Engineer: The target is an AlpA family phage regulatory protein from Pseudomonadota, and the sequence may be just one domain of it. The binder is a nanobody of 123 residues, and both chains are numbered sequentially from their first residue.
Target sequence: MQSTQNTRRDDQMLDRKQIAEKLGVKPETFRKCIECRPDFPKPVLRLSRETVRWDEADISRWLSRQKQLAQA
Starting nanobody sequence: QVQLQESGGGLVQAGGSLRLTCALSERDIRLKSMGWFRQPPGKEREFVASLSAFGSSTHYTDSVKGRFTISRDNAENTLYLQMNSLKTEDTAVYYCAARVLGFGGRSDEYDYWGQGTQVTVSS

Computed backbone of the complex, before any changes:
């Protein structure tokens, strides 16, 4: 039973389309090439197959880590 | 760290073709969004074309649409710019640039730059 929705505001969560836009790729590319990575953050909310949300801060941290790895 | 090296510049007559190559030192180019910029004589550096991570999207400045094609070879860690129907206005130093993910045409969005290669188009 999903009961944690009320502890997060919608403006702090991202859906697949919003993540794809943030990362500069099409939604299909996000699903096939990025979401599938073992190191990509887990969703914080899953209401259905198509209604999945991630914490914006988790996405930002993951992206920062990829940038840091490229510099190392 | 990411290092970029352009090659393939030179002198070519108007109407001709030239292919620029940008080699990346890193093994996995797929997470990189890549772009070509150019600096014409006496002008500021300007956007030419970009290719997002995984080759997901491309953008071209209006003056090169239909004439230039950006592409890449992930196995060779190489970015290309195929330039056809060249005009004297295409004369510039061409720069390869990269960033981690993202997509855009502003030069300040790109963290890694090559040294540039000269393209001169004669009439």
């Amino acid at each position: 039973m999903q009961s944690t929705q009320n502890t997060r505001r919608d403006d702090q969560m991202l859906d697949r389309k919003q993540i794809a836009e943030k990362l500069g790729v099409k939604p299909e590319t996000f699903r096939k090439c990025i979401e599938c990575r073992p190191d990509f953050p887990k969703p914080v909310l899953r209401l259905s197959r198509e209604t999945v949300r991630w914490d914006e801060a988790d996405i930002s941290r993951w992206l920062s880590r990829q940038k840091q790895l490229a510099q190392a | 760290q990411v290092q970029l090296q352009e090659s393939g510049g030179g002198l070519v007559q108007a109407g001709g073709s030239l292919r620029l190559t940008c080699a990346l030192s890193e093994r996995d180019i797929r997470l990189k969004s890549m772009g070509w910029f150019r600096q014409p004589p006496g002008k500021e550096r300007e956007f030419v074309a970009s290719l997002s991570a995984f080759g997901s999207s491309t953008h071209y400045t209006d003056s090169v649409k239909g004439r230039f094609t950006i592409s890449r070879d992930n196995a060779e860690n190489t970015l290309y710019l195929q330039m056809n129907s060249l005009k004297t206005e295409d004369t510039a130093v061409y720069y390869c640039a990269a960033r981690v993910l993202g997509f855009g045409g502003r030069s300040d969005e790109y963290d890694y730059w090559g040294q540039g290669t000269q393209v001169t188009v004669s009439s």
What does the site look like?

Analyst: It combines helix and loop. Target residues Lys22, Leu23, Thr29, Cys33, Ile34, Trp62, Leu63, Gln66, Lys67, Ala70 and Gln71 lie in helices, while Gly24, Val25, Lys26, Arg37 and Ala72 lie in loops. So there is a greasy patch, with polar and positively charged groups around it.

Engineer: How does the starting nanobody sit on it?

Analyst: In the model, CDR2 places Phe54 against the target's Thr29, Cys33 and Ile34, with Ser52 and Ser56 hydrogen bonding nearby. CDR3 covers Leu23, Trp62, Leu63, Gln66 and Lys67 with Val100 and Leu101, and Phe103 rests on Gly24. The framework start, Gln1 and Val2, reaches Ala72 and Ala70. Nothing here is measured in a lab: the structures are computed, and each effect is called from a prediction model's score for the interface. This starting design is the first baseline.

Engineer: The first mutant carries one CDR3 edit, Gly102Lys. How does it do?

Analyst: It is predicted to bind much worse, so the baseline stays. Gly102 has no side chain, and its backbone hydrogen bonds to the backbone of the target's Leu23. With lysine, the model no longer settles on a dependable pose. A likely reason is that a long side chain has no room where the backbones meet this closely.

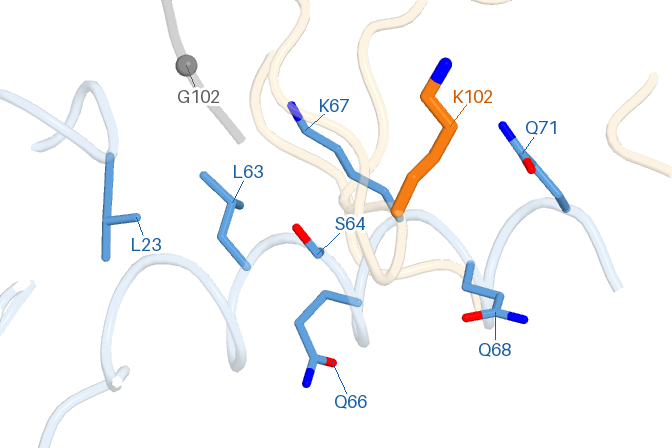
Close-up of Gly102Lys laid onto the baseline's pose, with the old residue gray, the new side chain orange, and target residues including Leu23, Leu63, Gln66 and Lys67 blue. Each close-up shows one of several predicted models, with close polar atoms joined by dashes; only those that persist from model to model count as bonds in the text.

Engineer: Next is Tyr112Leu, late in CDR3.

Analyst: This edit is strongly disfavored by the calculation, and the baseline is unchanged. Tyr112 only grazes the target's Lys67, Ala70 and Gln71, and the leucine version has no reliable placement. Leucine is greasy but lacks the aromatic ring and hydroxyl, which may matter. Still, such light contacts don't account for so large a drop.

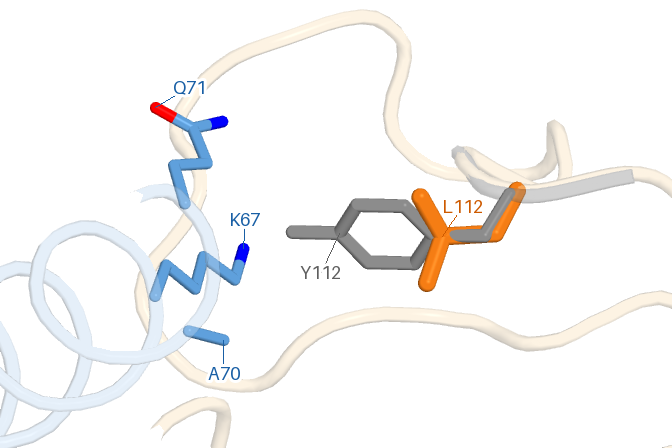
Close-up of Tyr112Leu laid onto the baseline's pose, with the target's Lys67, Ala70 and Gln71.

Engineer: What about Leu31Ile in CDR1? That looks like a very mild swap.

Analyst: It is inferior by the score, and by a wide margin, so it isn't kept. Leu31 sits at the edge, lightly touching the target's Arg37 and Gln66. Isoleucine is equally greasy and about the same size, only branched differently, yet the pose becomes uncertain. The contacts don't explain why.

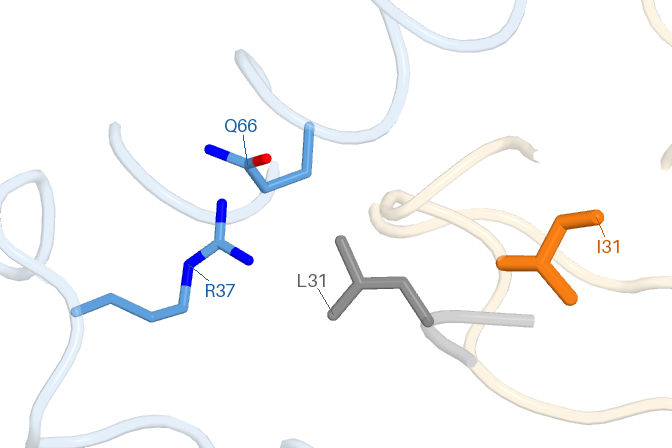
Close-up of Leu31Ile laid onto the baseline's pose, with the target's Arg37 and Gln66.

Engineer: In CDR2, the next mutant is Ser56Gly.

Analyst: It is expected to be a far weaker binder, and the baseline holds. Ser56 is a busy residue: it packs against the target's Val25 and Thr29, and its side chain hydrogen bonds to Thr29 and to the backbone of Lys26. Glycine has no side chain to do any of this, which probably explains why the model loses confidence in the pose.

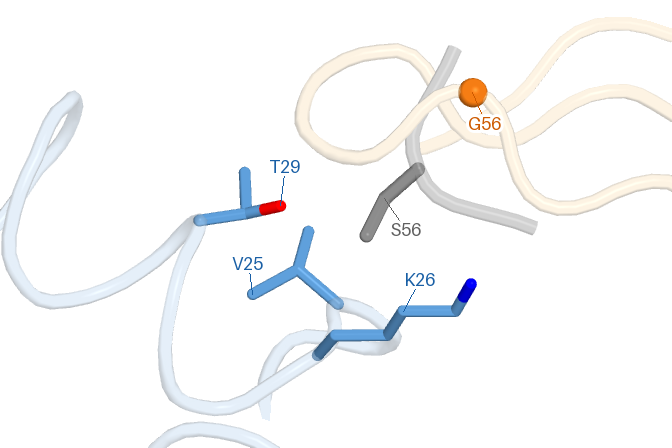
Close-up of Ser56Gly laid onto the baseline's pose, with the target's Val25, Lys26 and Thr29.

Engineer: Back to position 102, this time with a shorter polar residue: Gly102Asn.

Analyst: The edit is expected to hurt badly, and Gly102 remains. Asparagine is smaller than lysine and uncharged, but here too no trustworthy pose emerges to show whether the backbone bond to the target's Leu23 survives. Since both replacements fail, the simplest inference is that any added side chain is a burden here, whatever its charge.

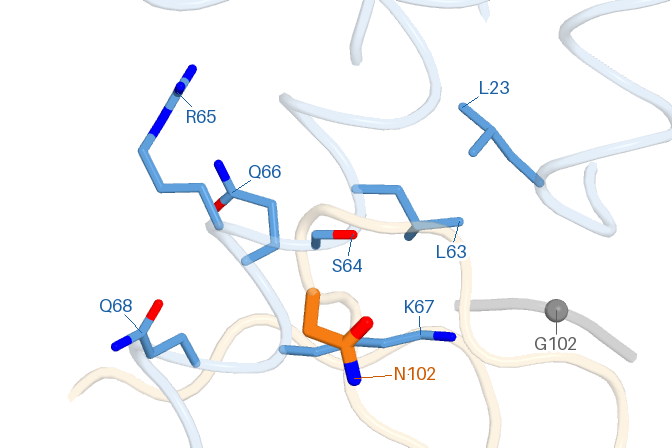
Close-up of Gly102Asn laid onto the baseline's pose, with target residues including Leu23, Leu63, Gln66 and Lys67.

Engineer: Ser52Ala is another CDR2 edit. What does removing that hydroxyl do?

Analyst: The mutant is predicted to bind worse, a plain loss, though not among the large ones. The baseline keeps Ser52, whose side chain hydrogen bonds to the backbone of the target's Gly24. Alanine is nearly the same size but can't make that bond, a likely cause of the loss. The predicted pose is also no longer firm.

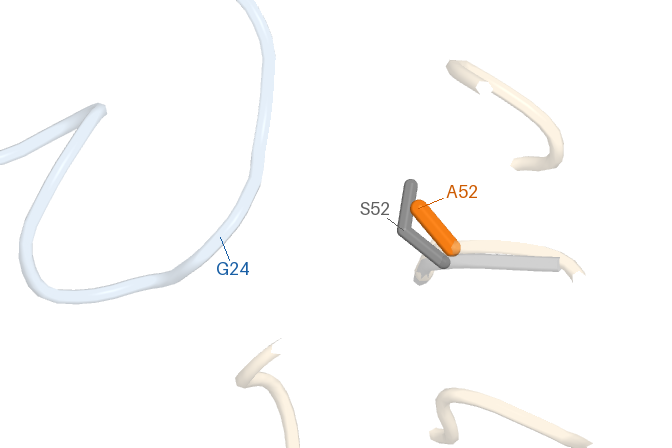
Close-up of Ser52Ala, with the target's Gly24.

Engineer: Gly104Arg puts a large charged residue into CDR3.

Analyst: The calculation disfavors it heavily, and the baseline stays put. Gly104 has no lasting contact with the target, so no direct interaction is being removed. Arginine is bulky, and it may disturb the loop or meet the positive charge of the target's Lys67 nearby. That is only a guess, because the mutant's pose is too uncertain to read.

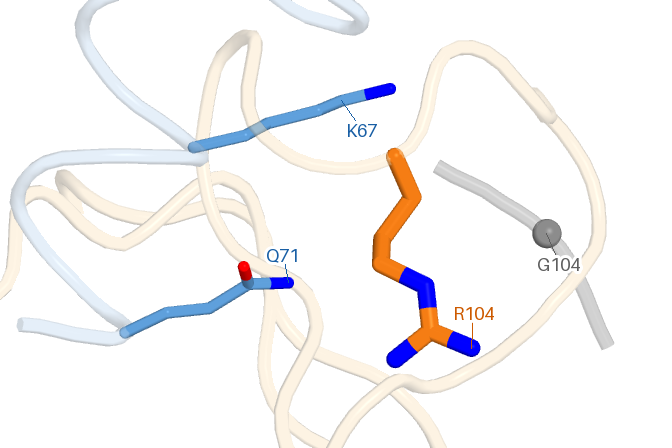
Close-up of Gly104Arg laid onto the baseline's pose, with the target's Lys67 and Gln71.

Engineer: Now Leu101Val, a slight trim in CDR3.

Analyst: By the score it is much inferior, so Leu101 stays. That leucine rests on the target's Leu23, Trp62 and Leu63, in the greasy part of the site. Valine is also greasy but shorter, and probably fills the space less well. The model can't place this mutant with confidence.

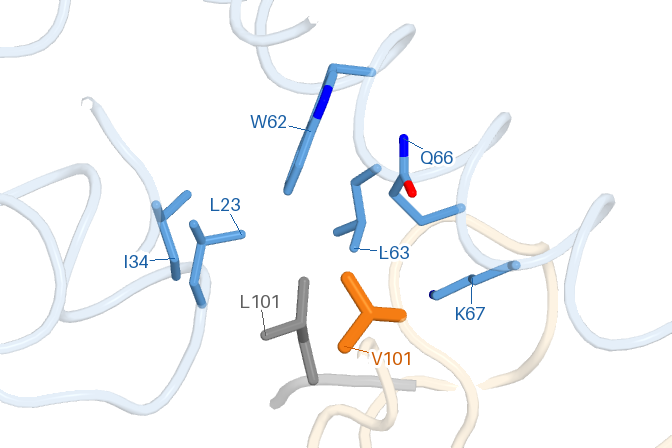
Close-up of Leu101Val laid onto the baseline's pose, with target residues including Leu23, Ile34, Trp62 and Leu63.

Engineer: Its neighbor gets a similar trim in Val100Ala.

Analyst: This one is expected to be a much weaker binder, and the baseline doesn't move. Val100 lies against the target's Gln66 and Lys67, where it can cover the carbon-rich parts of their side chains. Alanine offers less surface for that, a plausible reason for the drop. Again, no clear pose comes back.

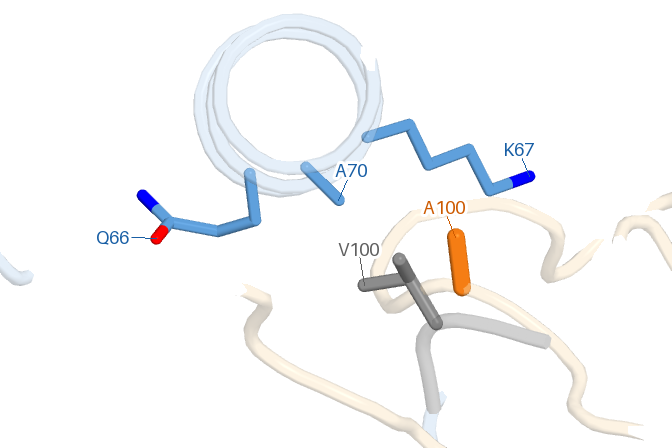
Close-up of Val100Ala laid onto the baseline's pose, with the target's Gln66, Lys67 and Ala70.

Engineer: If valine is short at 101, what about going large, with Leu101Trp?

Analyst: It is predicted to bind far worse, and leucine is retained. Tryptophan is greasy too, so polarity isn't the issue at the target's Leu23, Trp62 and Leu63. It is much bigger than leucine, however, and the pose falls apart in the prediction. Together with the valine result, this suggests that the pocket is selective about size.

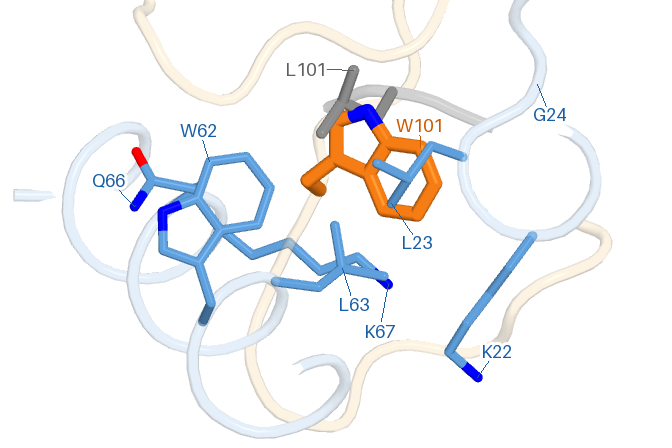
Close-up of Leu101Trp laid onto the baseline's pose, with target residues including Leu23, Trp62, Leu63 and Gln66.

Engineer: Phe54Glu swaps an aromatic ring for a negative charge in CDR2.

Analyst: The edit is expected to do serious harm, and Phe54 stays in the baseline. The ring covers the target's Thr29, Cys33 and Ile34. Glutamate loses the aromatic surface and brings a charge to a mostly greasy spot, which probably costs more than it returns. No convincing pose is found.

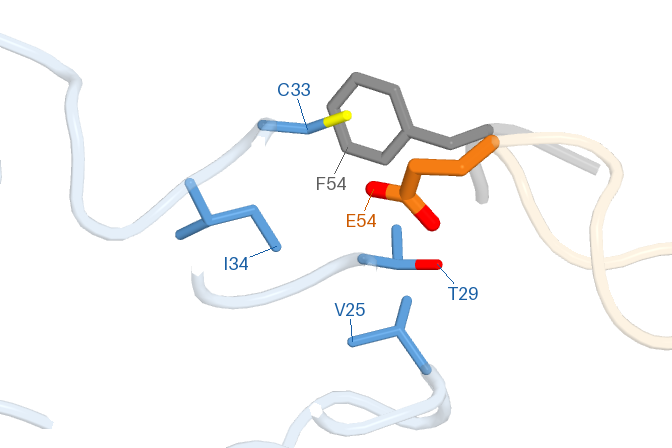
Close-up of Phe54Glu laid onto the baseline's pose, with the target's Val25, Thr29, Cys33 and Ile34.

Engineer: Ser57Arg, also in CDR2, lengthens a small residue.

Analyst: It is favored by the calculation, a plain improvement, and becomes the new baseline. Ser57 merely brushes the target's Lys26, whereas Arg57 lies against both Val25 and Lys26. The likely gain is reach, as the longer side chain covers more of the loop. Charge attraction isn't the explanation with Lys26, since both residues are positive.

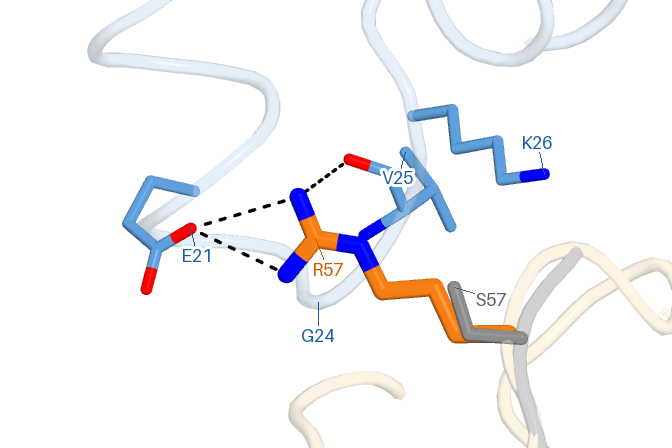
Close-up of Ser57Arg, with the target's Glu21, Gly24, Val25 and Lys26.

Engineer: With Arg57 in the baseline, does an aromatic do the job as well? The edit is Arg57Phe.

Analyst: It is inferior by a large margin, so Arg57 is kept. Phe57 actually touches more locally, reaching the target's Gly24, Val25 and Lys26. But the whole pose shifts: Ser56 loses its hydrogen bond to the Lys26 backbone and its packing on Thr29, and Phe103 comes off Gly24. Those losses elsewhere probably outweigh the local gain.

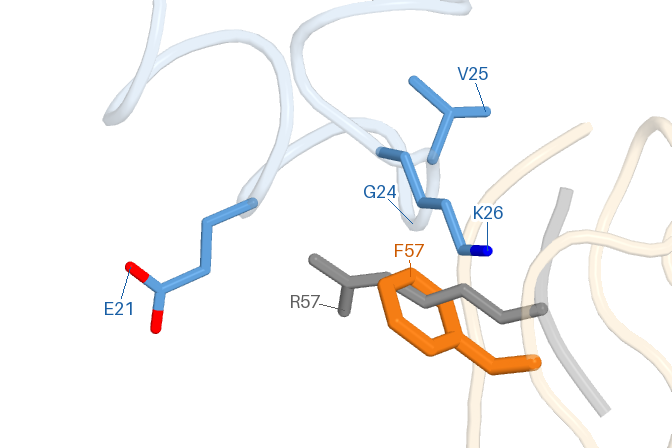
Close-up of Arg57Phe, with the target's Glu21, Gly24, Val25 and Lys26.

Engineer: Arg30Glu reverses a charge in CDR1.

Analyst: The mutant is predicted to bind much worse, and the baseline still has Arg30. This arginine makes no steady contact with the target, and the glutamate version gives no firm pose to compare. The contacts leave the result unexplained.

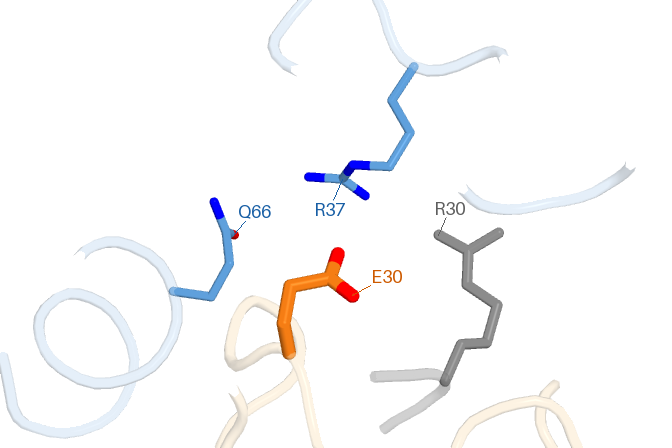
Close-up of Arg30Glu laid onto the baseline's pose, with the target's Arg37 and Gln66.

Engineer: Ser56Gly comes round again, now alongside Arg57. Does the new neighbor change the answer?

Analyst: No, it is again strongly disfavored, and Ser56 stays. The serine still has its hydrogen bonds to the target's Thr29 and the Lys26 backbone, plus its packing on Val25 and Thr29. Arg57 evidently doesn't make up for losing that side chain, and the predicted pose is once more unreliable.

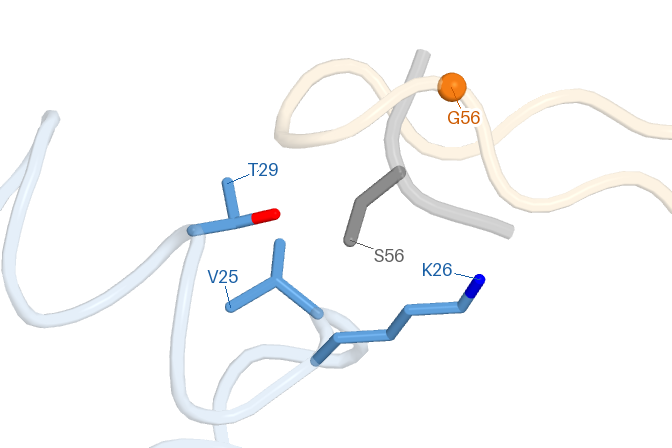
Close-up of Ser56Gly laid onto the pose of the baseline with Arg57, with the target's Val25, Lys26 and Thr29.

Engineer: Ser107Ala is a small change in CDR3.

Analyst: It is about neutral by the score, so the baseline isn't replaced. Neither serine nor alanine touches the target steadily here, which fits the flat result. The model does show a new backbone hydrogen bond between the binder's Val2 and the target's Ala70, but no clear benefit comes with it.

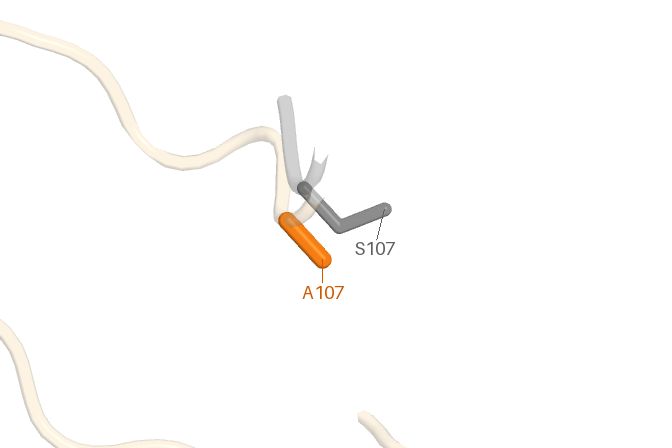
Close-up of Ser107Ala, where no target residue is near enough to be drawn.

Engineer: And Lys32Leu, in CDR1?

Analyst: It is expected to be a stronger binder, by a plain margin, and is carried forward. Lys32 only skims the target's Ala70, and Leu32 has no steady contact at all. The Val2 backbone bond to Ala70 appears here too, but it came without benefit in Ser107Ala, so it can't be assumed to be the cause. The contacts leave the gain largely unexplained.

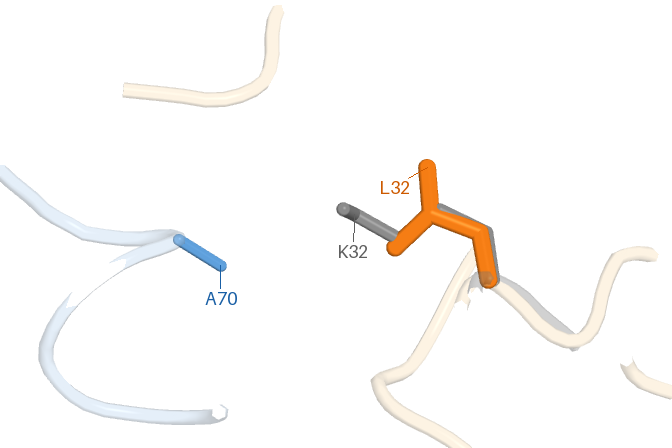
Close-up of Lys32Leu, with the target's Ala70.

Engineer: So which design ends up best?

Analyst: The best is the starting nanobody with two edits, Ser57Arg and Lys32Leu. Its score is far better than the starting design's, and its predicted interface is confident.
Final nanobody sequence: QVQLQESGGGLVQAGGSLRLTCALSERDIRLLSMGWFRQPPGKEREFVASLSAFGSRTHYTDSVKGRFTISRDNAENTLYLQMNSLKTEDTAVYYCAARVLGFGGRSDEYDYWGQGTQVTVSS

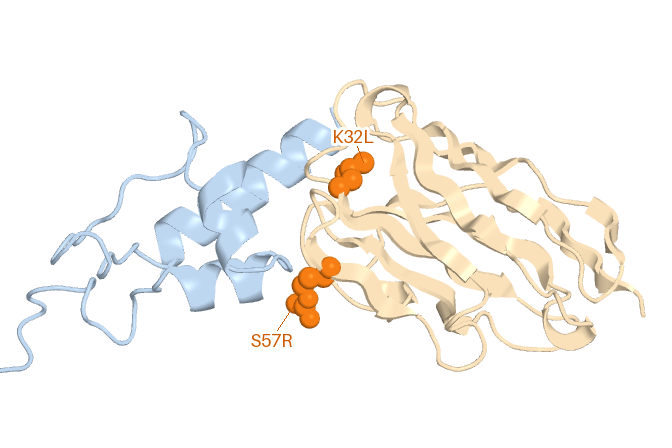
The whole final complex, with the target pale blue, the binder pale orange, and the side chains that differ from the start shown as orange spheres.

Engineer: What does this target want from a binder?

Analyst: The predictions favor a greasy core with exact sizes. At 101, leucine suits the target's Leu23, Trp62 and Leu63, while valine and tryptophan both fail. Position 100 favors valine over the smaller alanine against Gln66 and Lys67, and position 54 favors an aromatic ring over a negative charge near Thr29, Cys33 and Ile34.

Engineer: And around that core?

Analyst: Small hydrogen-bonding side chains are favored: serine at 52 for the Gly24 backbone, and serine at 56 for Thr29 and the Lys26 backbone. Position 57 favors a long, flexible arginine along Val25 and Lys26; phenylalanine touches more there but disturbs its neighbors. Position 102 favors glycine, with its backbone paired to Leu23.

Engineer: What should a designer avoid?

Analyst: Avoid adding side chains at 102, removing the one at 56, or judging an edit by local contacts alone. Edits at 30, 31, 104 and 112 are also predicted to hurt badly, though those residues touch the target lightly or not at all, so they are best left alone. Leucine is favored over lysine at 32, for reasons that remain open. All of this is what the predictions favor, and whether any of these designs really binds is unknown.